Engineer: The target is a small CPxCG-related zinc finger protein from Haloferacales. Its site is an exposed strand edge flanked by loops and helices, and the binder is an 86-residue minibinder.

Target sequence: MSETYLCSVCREPTERSYGVRYIVLTCPACGRHGRHVHASLVPLLDRVPESERSDDWEDRPLDERLLEALERGDISLGDTAV

Starting binder sequence: GPPRRFLSVEFELSDGEEIIVLANKDATVRETKNTITLTQVADGKKRTVVYDKINRTVIIYDGNGNVLAKFKDVISFEIKGPRPYQ

This is the structural model for those sequences.
């Protein structure tokens, strides 16, 4: 089975055979080296209330949004499939 | 309330790829001669990460013993604490 990881900055997909929250690679599209987020985690960001979203929310890298949501308790480690 | 902090379980595969698994800061870590085991419970869900030094594998289990992920050819394994906050 194929697991999809999204570049935190540009959302370019990368496929792997294993399922975890993050892998670290250099994005083939934007060139940024960093965390690529398992695609299944992105919908969990919808749980973050609008009142907690910064003015630049849509521009913030996915891994930063996810970490902030986890730290505030809007999502938990137990909510992830992976 | 104060911000939560996570541990970062980081390991590298022989092809150079790094894998990062977050764990609660109060997760238990046990090391034996042949293994490192990290166990945590989040929202009543148990997750266990087992690094086998002999077979060079990392296996992630749920609370029922089912394998969530398995990695072979692990060449390094480290558990890091979070950085301090202001």
């Amino acid at each position: 089975m194929s697991e999809t990881y999204l570049c935190s900055v540009c959302r370019e997909p990368t496929e792997r055979s294993y399922g975890v929250r993050y892998i670290v690679l250099t994005c083939p599209a934007c060139g940024r080296h960093g965390r690529h987020v398992h695609a299944s985690l992105v919908p969990l960001l919808d749980r973050v209330p609008e009142s907690e979203r910064s003015d630049d929310w849509e521009d913030r890298p996915l891994d930063e949004r996810l970490l902030e949501a986890l730290e505030r308790g809007d999502i938990s480690l137990g909510d992830t499939a992976v | 309330g104060p911000p939560r902090r996570f541990l970062s379980v980081e390991f590298e595969l022989s092809d150079g790829e790094e894998i990062i698994v977050l764990a609660n800061k109060d997760a238990t870590v046990r090391e034996t001669k042949n293994t490192i085991t990290l166990t945590q419970v989040a929202d009543g869900k148990k997750r266990t990460v087992v690094y086998d030094k002999i077979n060079r594998t990392v296996i992630i289990y749920d609370g029922n013993g089912n394998v969530l992920a398995k990695f072979k050819d692990v060449i390094s394994f480290e558990i890091k604490g979070p950085r301090p906050y202001q």

How do they meet?

Analyst: All structures and binding effects here are predictions from modelled interfaces, not measurements. The binder's second strand pairs with the target's edge, with backbone hydrogen bonds from binder E18 to target V24 and from binder I20 to target Y22. Binder I19 and F71 rest against target Y18 and V20, while binder F6 reaches a helical patch at target L70, E71 and L77.

Engineer: The first trial changes two binder loop residues, R4->P/D43->A. R4 lies against target E71, and D43 hydrogen-bonds to target S76 near target D79. What happens?

Analyst: The pair is predicted to strengthen binding and becomes the running best. P4 still touches target E71, and A43 meets target G78. Removing a negative charge near target D79 may help, or proline may stiffen the loop, but neither effect is isolated.

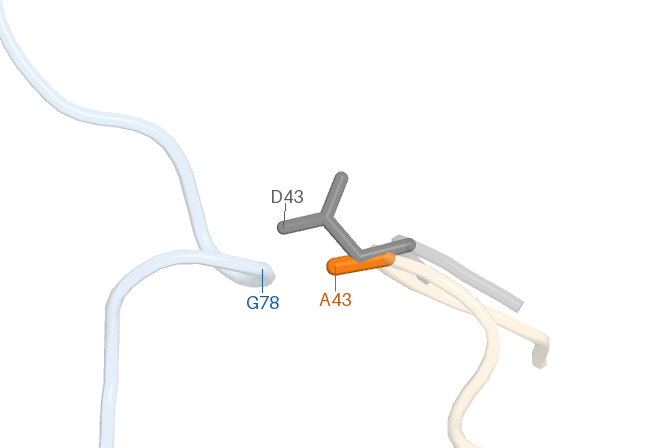
Binder D43->A beside target G78, with the old side chain gray, the new one orange and the target blue. Throughout, dashed lines are the polar contacts of just the one model drawn; the text counts only contacts that most of the models share.

Engineer: Binder E17, on the second strand, forms a salt bridge with target R16 and a hydrogen bond to target Y18. How does E17->Y fare?

Analyst: The modelled interaction gets much weaker, so the running best stays. The variant has no reliable placement on the target. Tyrosine lacks the charge to pair with arginine, so losing the salt bridge is a likely cause.

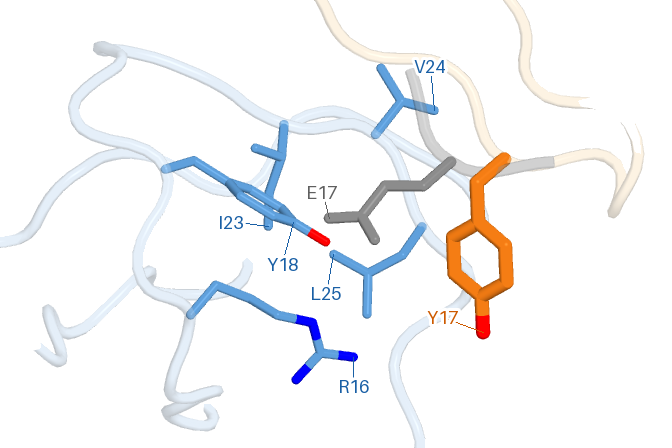
Binder E17->Y among target R16, Y18 and I23.

Engineer: And F6->I/E17->Y? Binder F6, in a loop, touches target L70 and E71, while E17 pairs with target R16.

Analyst: That is far inferior by the score and is dropped. Its placement is again uncertain. Since E17->Y is very damaging alone, this says little about isoleucine at binder position 6.

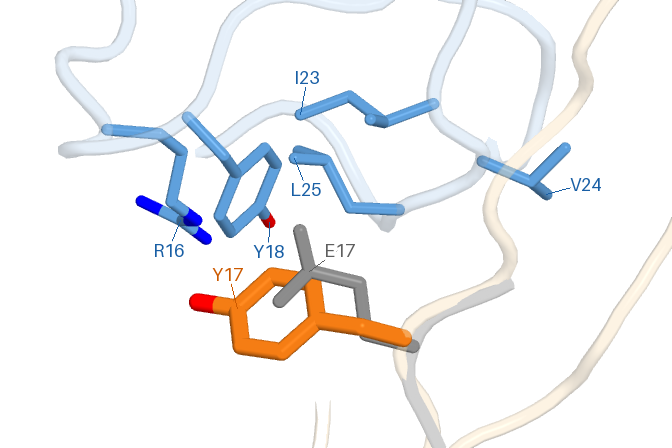
Binder E17->Y overlaid on the earlier pose, near target R16, Y18 and I23.

Engineer: E18->K/I20->S changes both strand-pairing residues. E18 rests on target V24, and I20 on target Y22, V24 and R35. What follows?

Analyst: It is predicted to weaken binding and is not kept. The backbone bonds survive, though the binder shifts. K18 still touches target V24, while S20 adds a hydrogen bond to target Y22 but loses target V24 and R35. Serine probably covers this surface too poorly, and the charge reversal may also cost something.

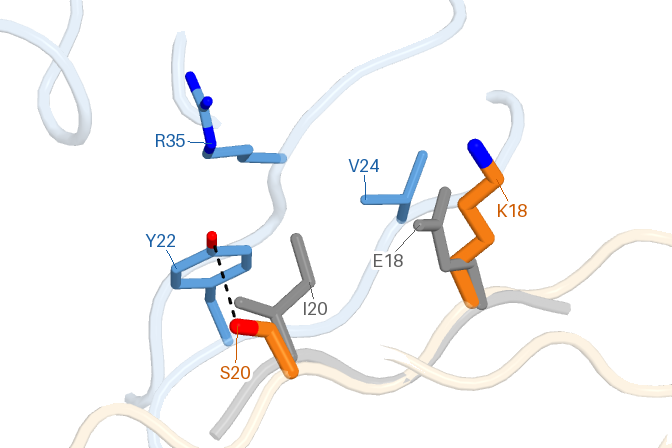
Binder I20->S and E18->K against target Y22, V24 and R35.

Engineer: What about I20->V/N24->D? Binder I20 spans those same target residues, and N24, in a loop, only grazes target L77.

Analyst: The modelled interaction becomes much weaker, and the pair is set aside. V20 keeps its backbone bond and packing with target Y22 but loses target V24 and R35. Binder D24 settles against target L77, and binder R5 against target E71. Both shorter residues at position 20 lose the same contacts, suggesting that reach matters, although the new aspartate may share the blame.

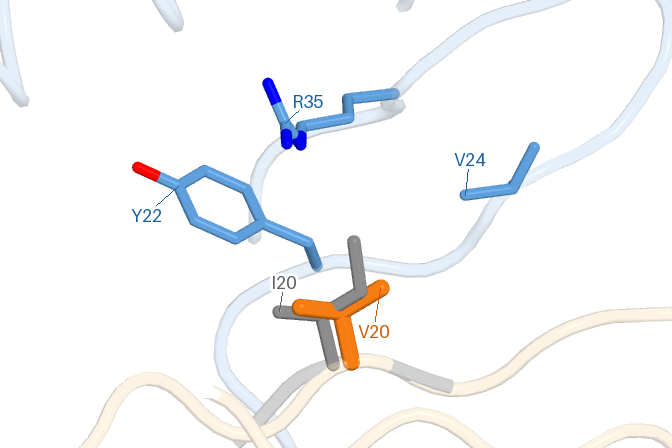
Binder I20->V beside target Y22, V24 and R35.

Engineer: Next is D15->N/E18->R. Binder D15 sits in a loop with no lasting target contact, and E18 pairs with target V24.

Analyst: By the score it is inferior to the running best. R18 keeps the backbone bond and packing, and N15 stays clear of the target, so the contacts do not explain the loss. Positive charge at binder position 18 may be unwelcome near this arginine-rich site, but neither lysine nor arginine appears there alone.

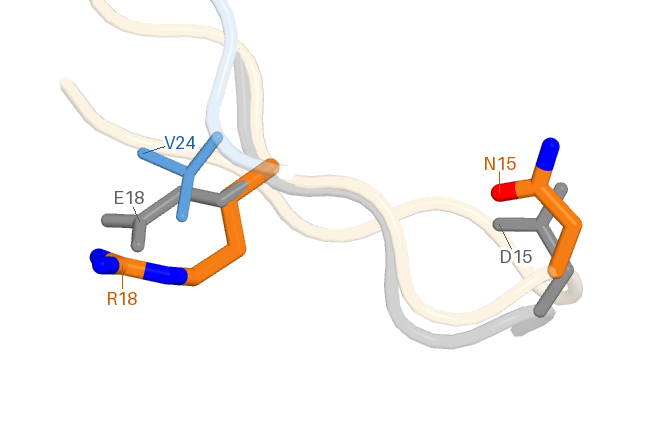
Binder E18->R and D15->N, with target V24.

Engineer: How about A23->W/R47->L? Binder loop residue A23 brushes target L77, and R47, on the fifth strand, hydrogen-bonds to the backbone of target A81 and V82.

Analyst: This is predicted to weaken binding greatly and is discarded. W23 only skims target R21 and L77, and L47 hardly reaches target V82, though binder K45 gains a bond to the backbone of target T80. Leucine cannot replace arginine's hydrogen bonds to the target's tail, a plausible cost, and tryptophan adds bulk for little contact.

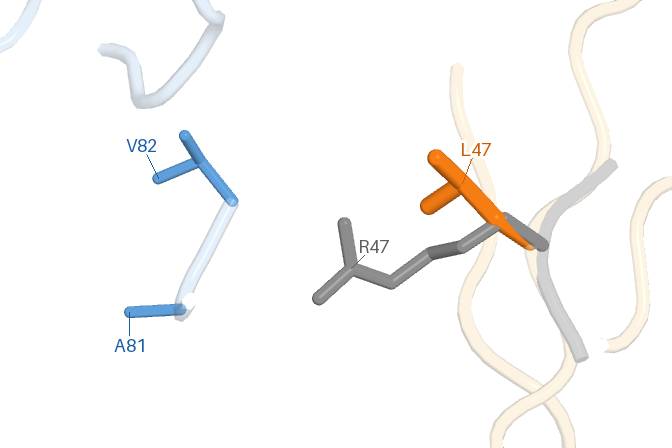
Binder R47->L near target A81 and V82.

Engineer: Take F6->L/R47->V, where F6 touches target L70 and E71 and R47 holds the target's tail. What is the result?

Analyst: It is far inferior by the score, leaving the running best in place. No dependable bound arrangement emerges. Losing the aromatic ring, the tail hydrogen bonds or both could be responsible.

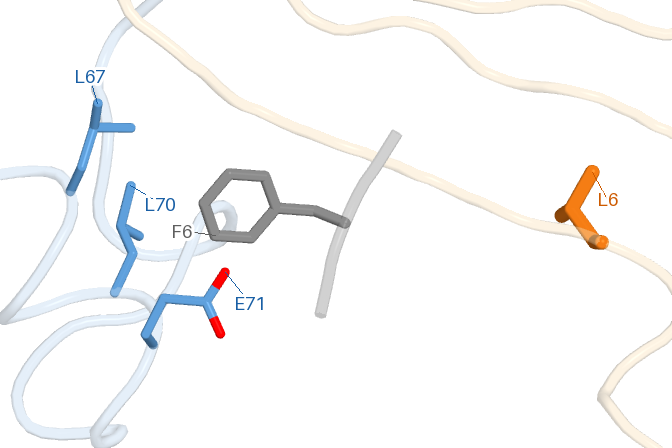
Binder F6->L overlaid on the earlier pose, by target L67, L70 and E71.

Engineer: And P4->I/F71->Y? Binder P4 touches target E71, and binder F71, on the seventh strand, lies against target Y18 and V20.

Analyst: The modelled interaction gets far weaker, and neither substitution is kept. The placement is too uncertain to read contacts from. An added hydroxyl might suit that largely nonpolar patch poorly, or the loop might miss proline's rigidity.

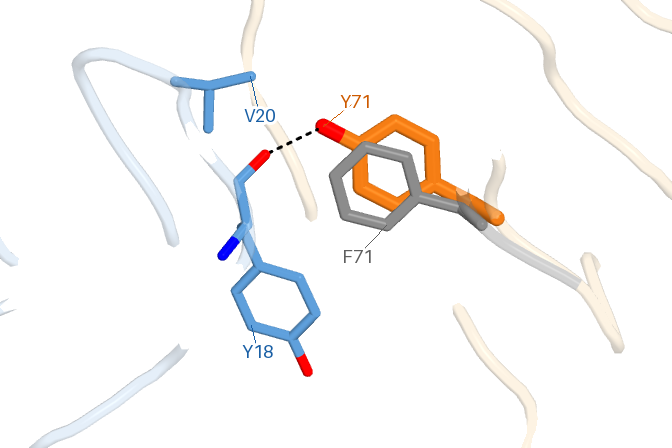
Binder F71->Y next to target Y18 and V20.

Engineer: In R5->F/E17->W, binder loop residue R5 only brushes target E71, while E17 engages target R16 and Y18. How does it compare?

Analyst: It falls far below the running best by the score, with no settled position on the target. As with tyrosine, an aromatic ring seems unable to stand in for the carboxylate. The part played by F5 is unknown.

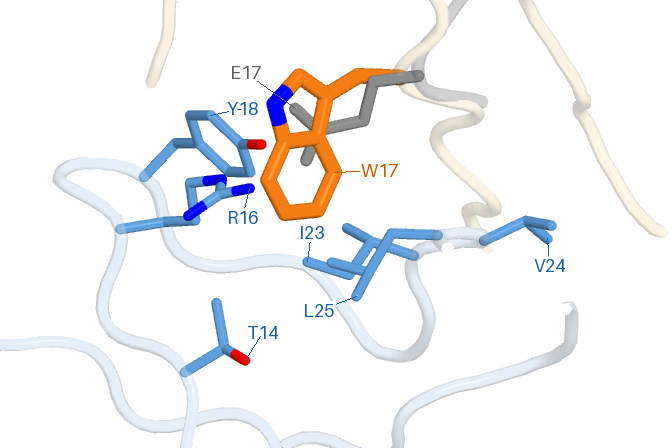
Binder E17->W overlaid on the earlier pose, near target R16, Y18 and L25.

Engineer: E17->K/V21->I lies wholly on the second strand. E17 bridges to target R16, and binder V21 touches target V20. What does it do?

Analyst: It is predicted to weaken binding sharply and is dropped. The binder sits differently, and neither new residue holds a target contact. Lysine would be expected to repel target R16, which may drive the move, although the larger I21 could contribute.

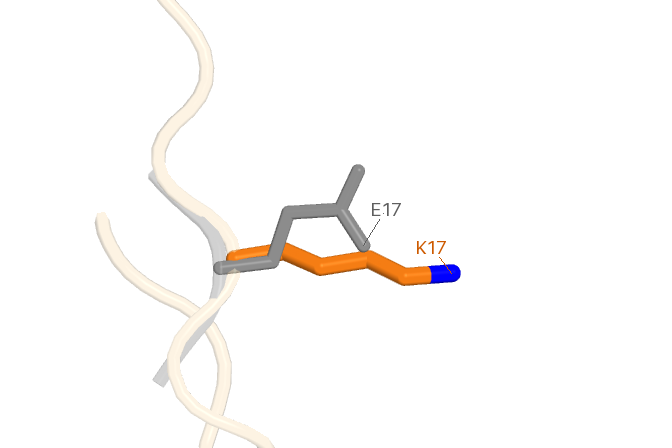
Binder E17->K, with the old binder overlaid on the new pose and no target residue near enough to draw.

Engineer: What of F6->D/A43->G? Both are in binder loops, F6 against target L70 and E71, and A43 against target G78.

Analyst: The modelled interaction is much weaker, so the running best stands. G43 makes a backbone hydrogen bond with target G78, but D6 has no lasting contact. A short acid is probably a poor match for a leucine and a glutamate, and glycine may also loosen its loop.

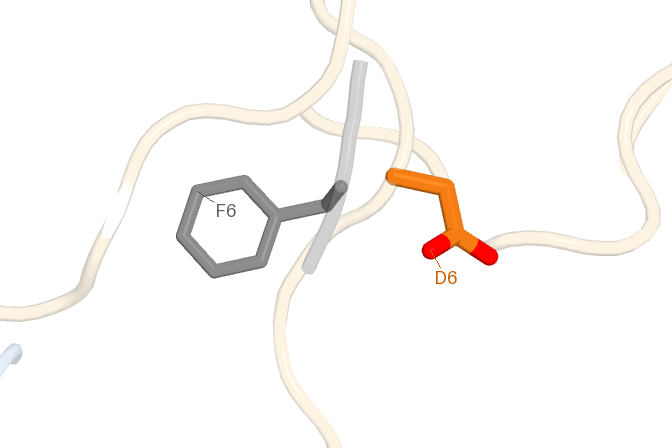
Binder F6->D, with the old binder overlaid on the new pose and no target residue within drawing range.

Engineer: Then comes E17->R/A42->I. E17 pairs with target R16, and binder A42, on the fourth strand, touches target L77.

Analyst: This variant is far inferior by the score and is not carried forward. It cannot be placed reliably. Every replacement of E17 so far removes the negative charge and accompanies a large loss, so I42 is hard to judge.

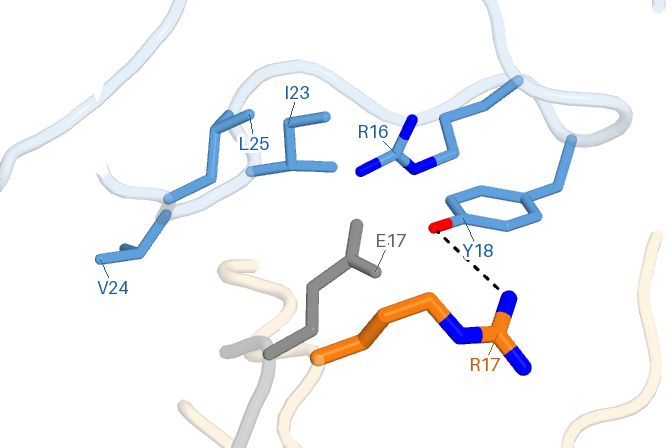
Binder E17->R among target R16, Y18 and I23.

Engineer: How does A42->V/L68->Y do? A42 touches target L77, while binder L68, on the seventh strand, has no regular target partner.

Analyst: The modelled interaction gets stronger, making this the running best. The binder shifts, V42 meets target V82, and Y68 lies against target G19 and hydrogen-bonds to its backbone. Binder N24 gains a hydrogen bond to target R21 and binder A43 reaches target A81, while binder E17 loses its bond to target Y18. The wider contact probably helps, but the credit cannot be divided between the substitutions.

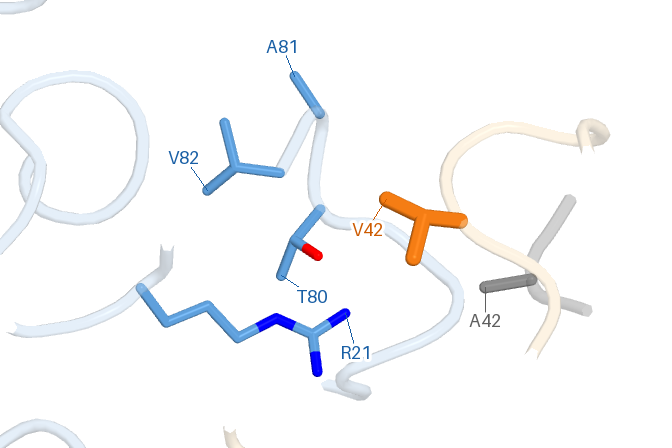
Binder A42->V in the new pose, near target R21, T80, A81 and V82.

Engineer: Binder A43 now rests on target A81. What does A43->D do alone?

Analyst: Predicted binding is about unchanged, and the running best keeps alanine. D43 touches target A81 too. The position appears tolerant in this shifted arrangement, so any earlier benefit from removing aspartate may depend on how the binder sits.

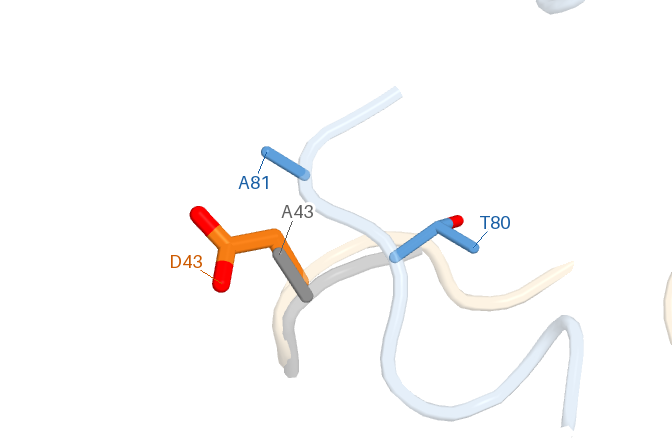
Binder A43->D beside target T80 and A81.

Engineer: And N24->R? This binder loop residue hydrogen-bonds to target R21 and lies against target L77.

Analyst: It is superior by the score and becomes the running best. R24 keeps the packing and hydrogen-bonds to target T80 and the backbone of target L77 and V82. A backbone bond with target R21 passes from binder L22 to binder I20, and binder F6 loses touch with target L67 and E71. Arginine's reach and multiple donors apparently outweigh those losses and the nearby positive charge of target R21.

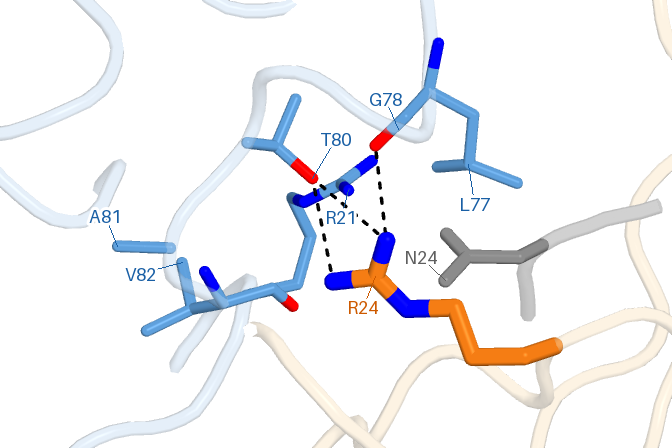
Binder N24->R among target R21, L77, T80 and V82.

Engineer: With binder R24 bonded to target L77, T80 and V82, and close to target R21, what does R24->D give?

Analyst: It is predicted to weaken binding, so arginine stays. D24 still touches target L77 but loses the hydrogen bonds, and contacts rearrange along the binder's second strand. Aspartate is short and cannot donate to backbone carbonyls, which likely matters more than relieving repulsion with target R21.

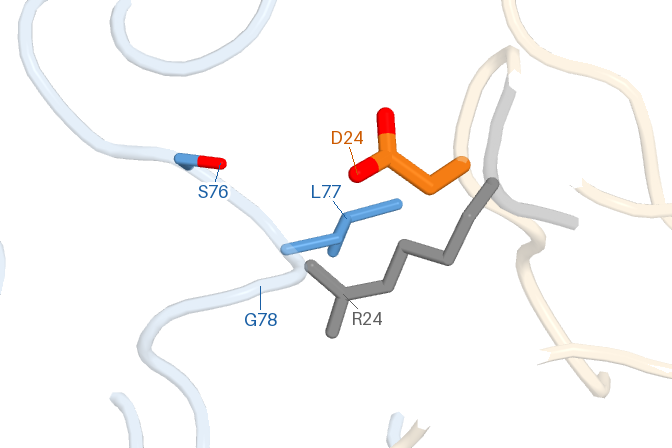
Binder R24->D in the new pose, near target S76, L77 and G78.

Engineer: Which design is best overall?

Analyst: The one carrying R4->P/N24->R/A42->V/D43->A/L68->Y. It is far superior to the start by the score, and its interface is modelled with confidence.

Final binder sequence: GPPPRFLSVEFELSDGEEIIVLARKDATVRETKNTITLTQVVAGKKRTVVYDKINRTVIIYDGNGNVYAKFKDVISFEIKGPRPYQ

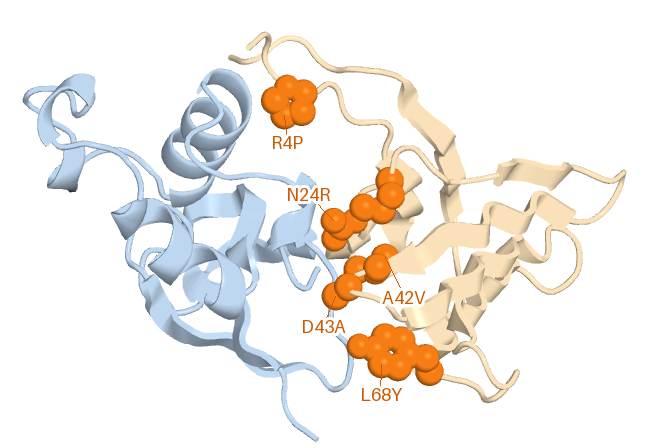
The final complex, with the target pale blue, the binder pale orange and side chains that differ from the start as orange spheres.

Engineer: What does this target want from a binder?

Analyst: The predictions favor a strand paired with target R21 to V24 through the backbone of binder positions 18 and 20. Along it, they favor glutamate at binder position 17 facing target R16, and nonpolar side chains at 19 to 22, with isoleucine's reach at 20. Arginine at binder position 24 ties down the target's tail. Positions 17 and 24 have the clearest support, from single substitutions.

Evidence from paired substitutions also favors binder F6 on target L70 and L77, binder Y68 and F71 around target Y18, and binder V42 against target V82. Binder position 43 accepts alanine or aspartate in the shifted arrangement.

In the binder, the predictions argue against aromatic or positive residues at 17 and aspartate at 24. Less certainly, they disfavor positive charge at 18, shorter side chains at 20, losing the ring at 6, tyrosine at 71 and nonpolar replacements for R47.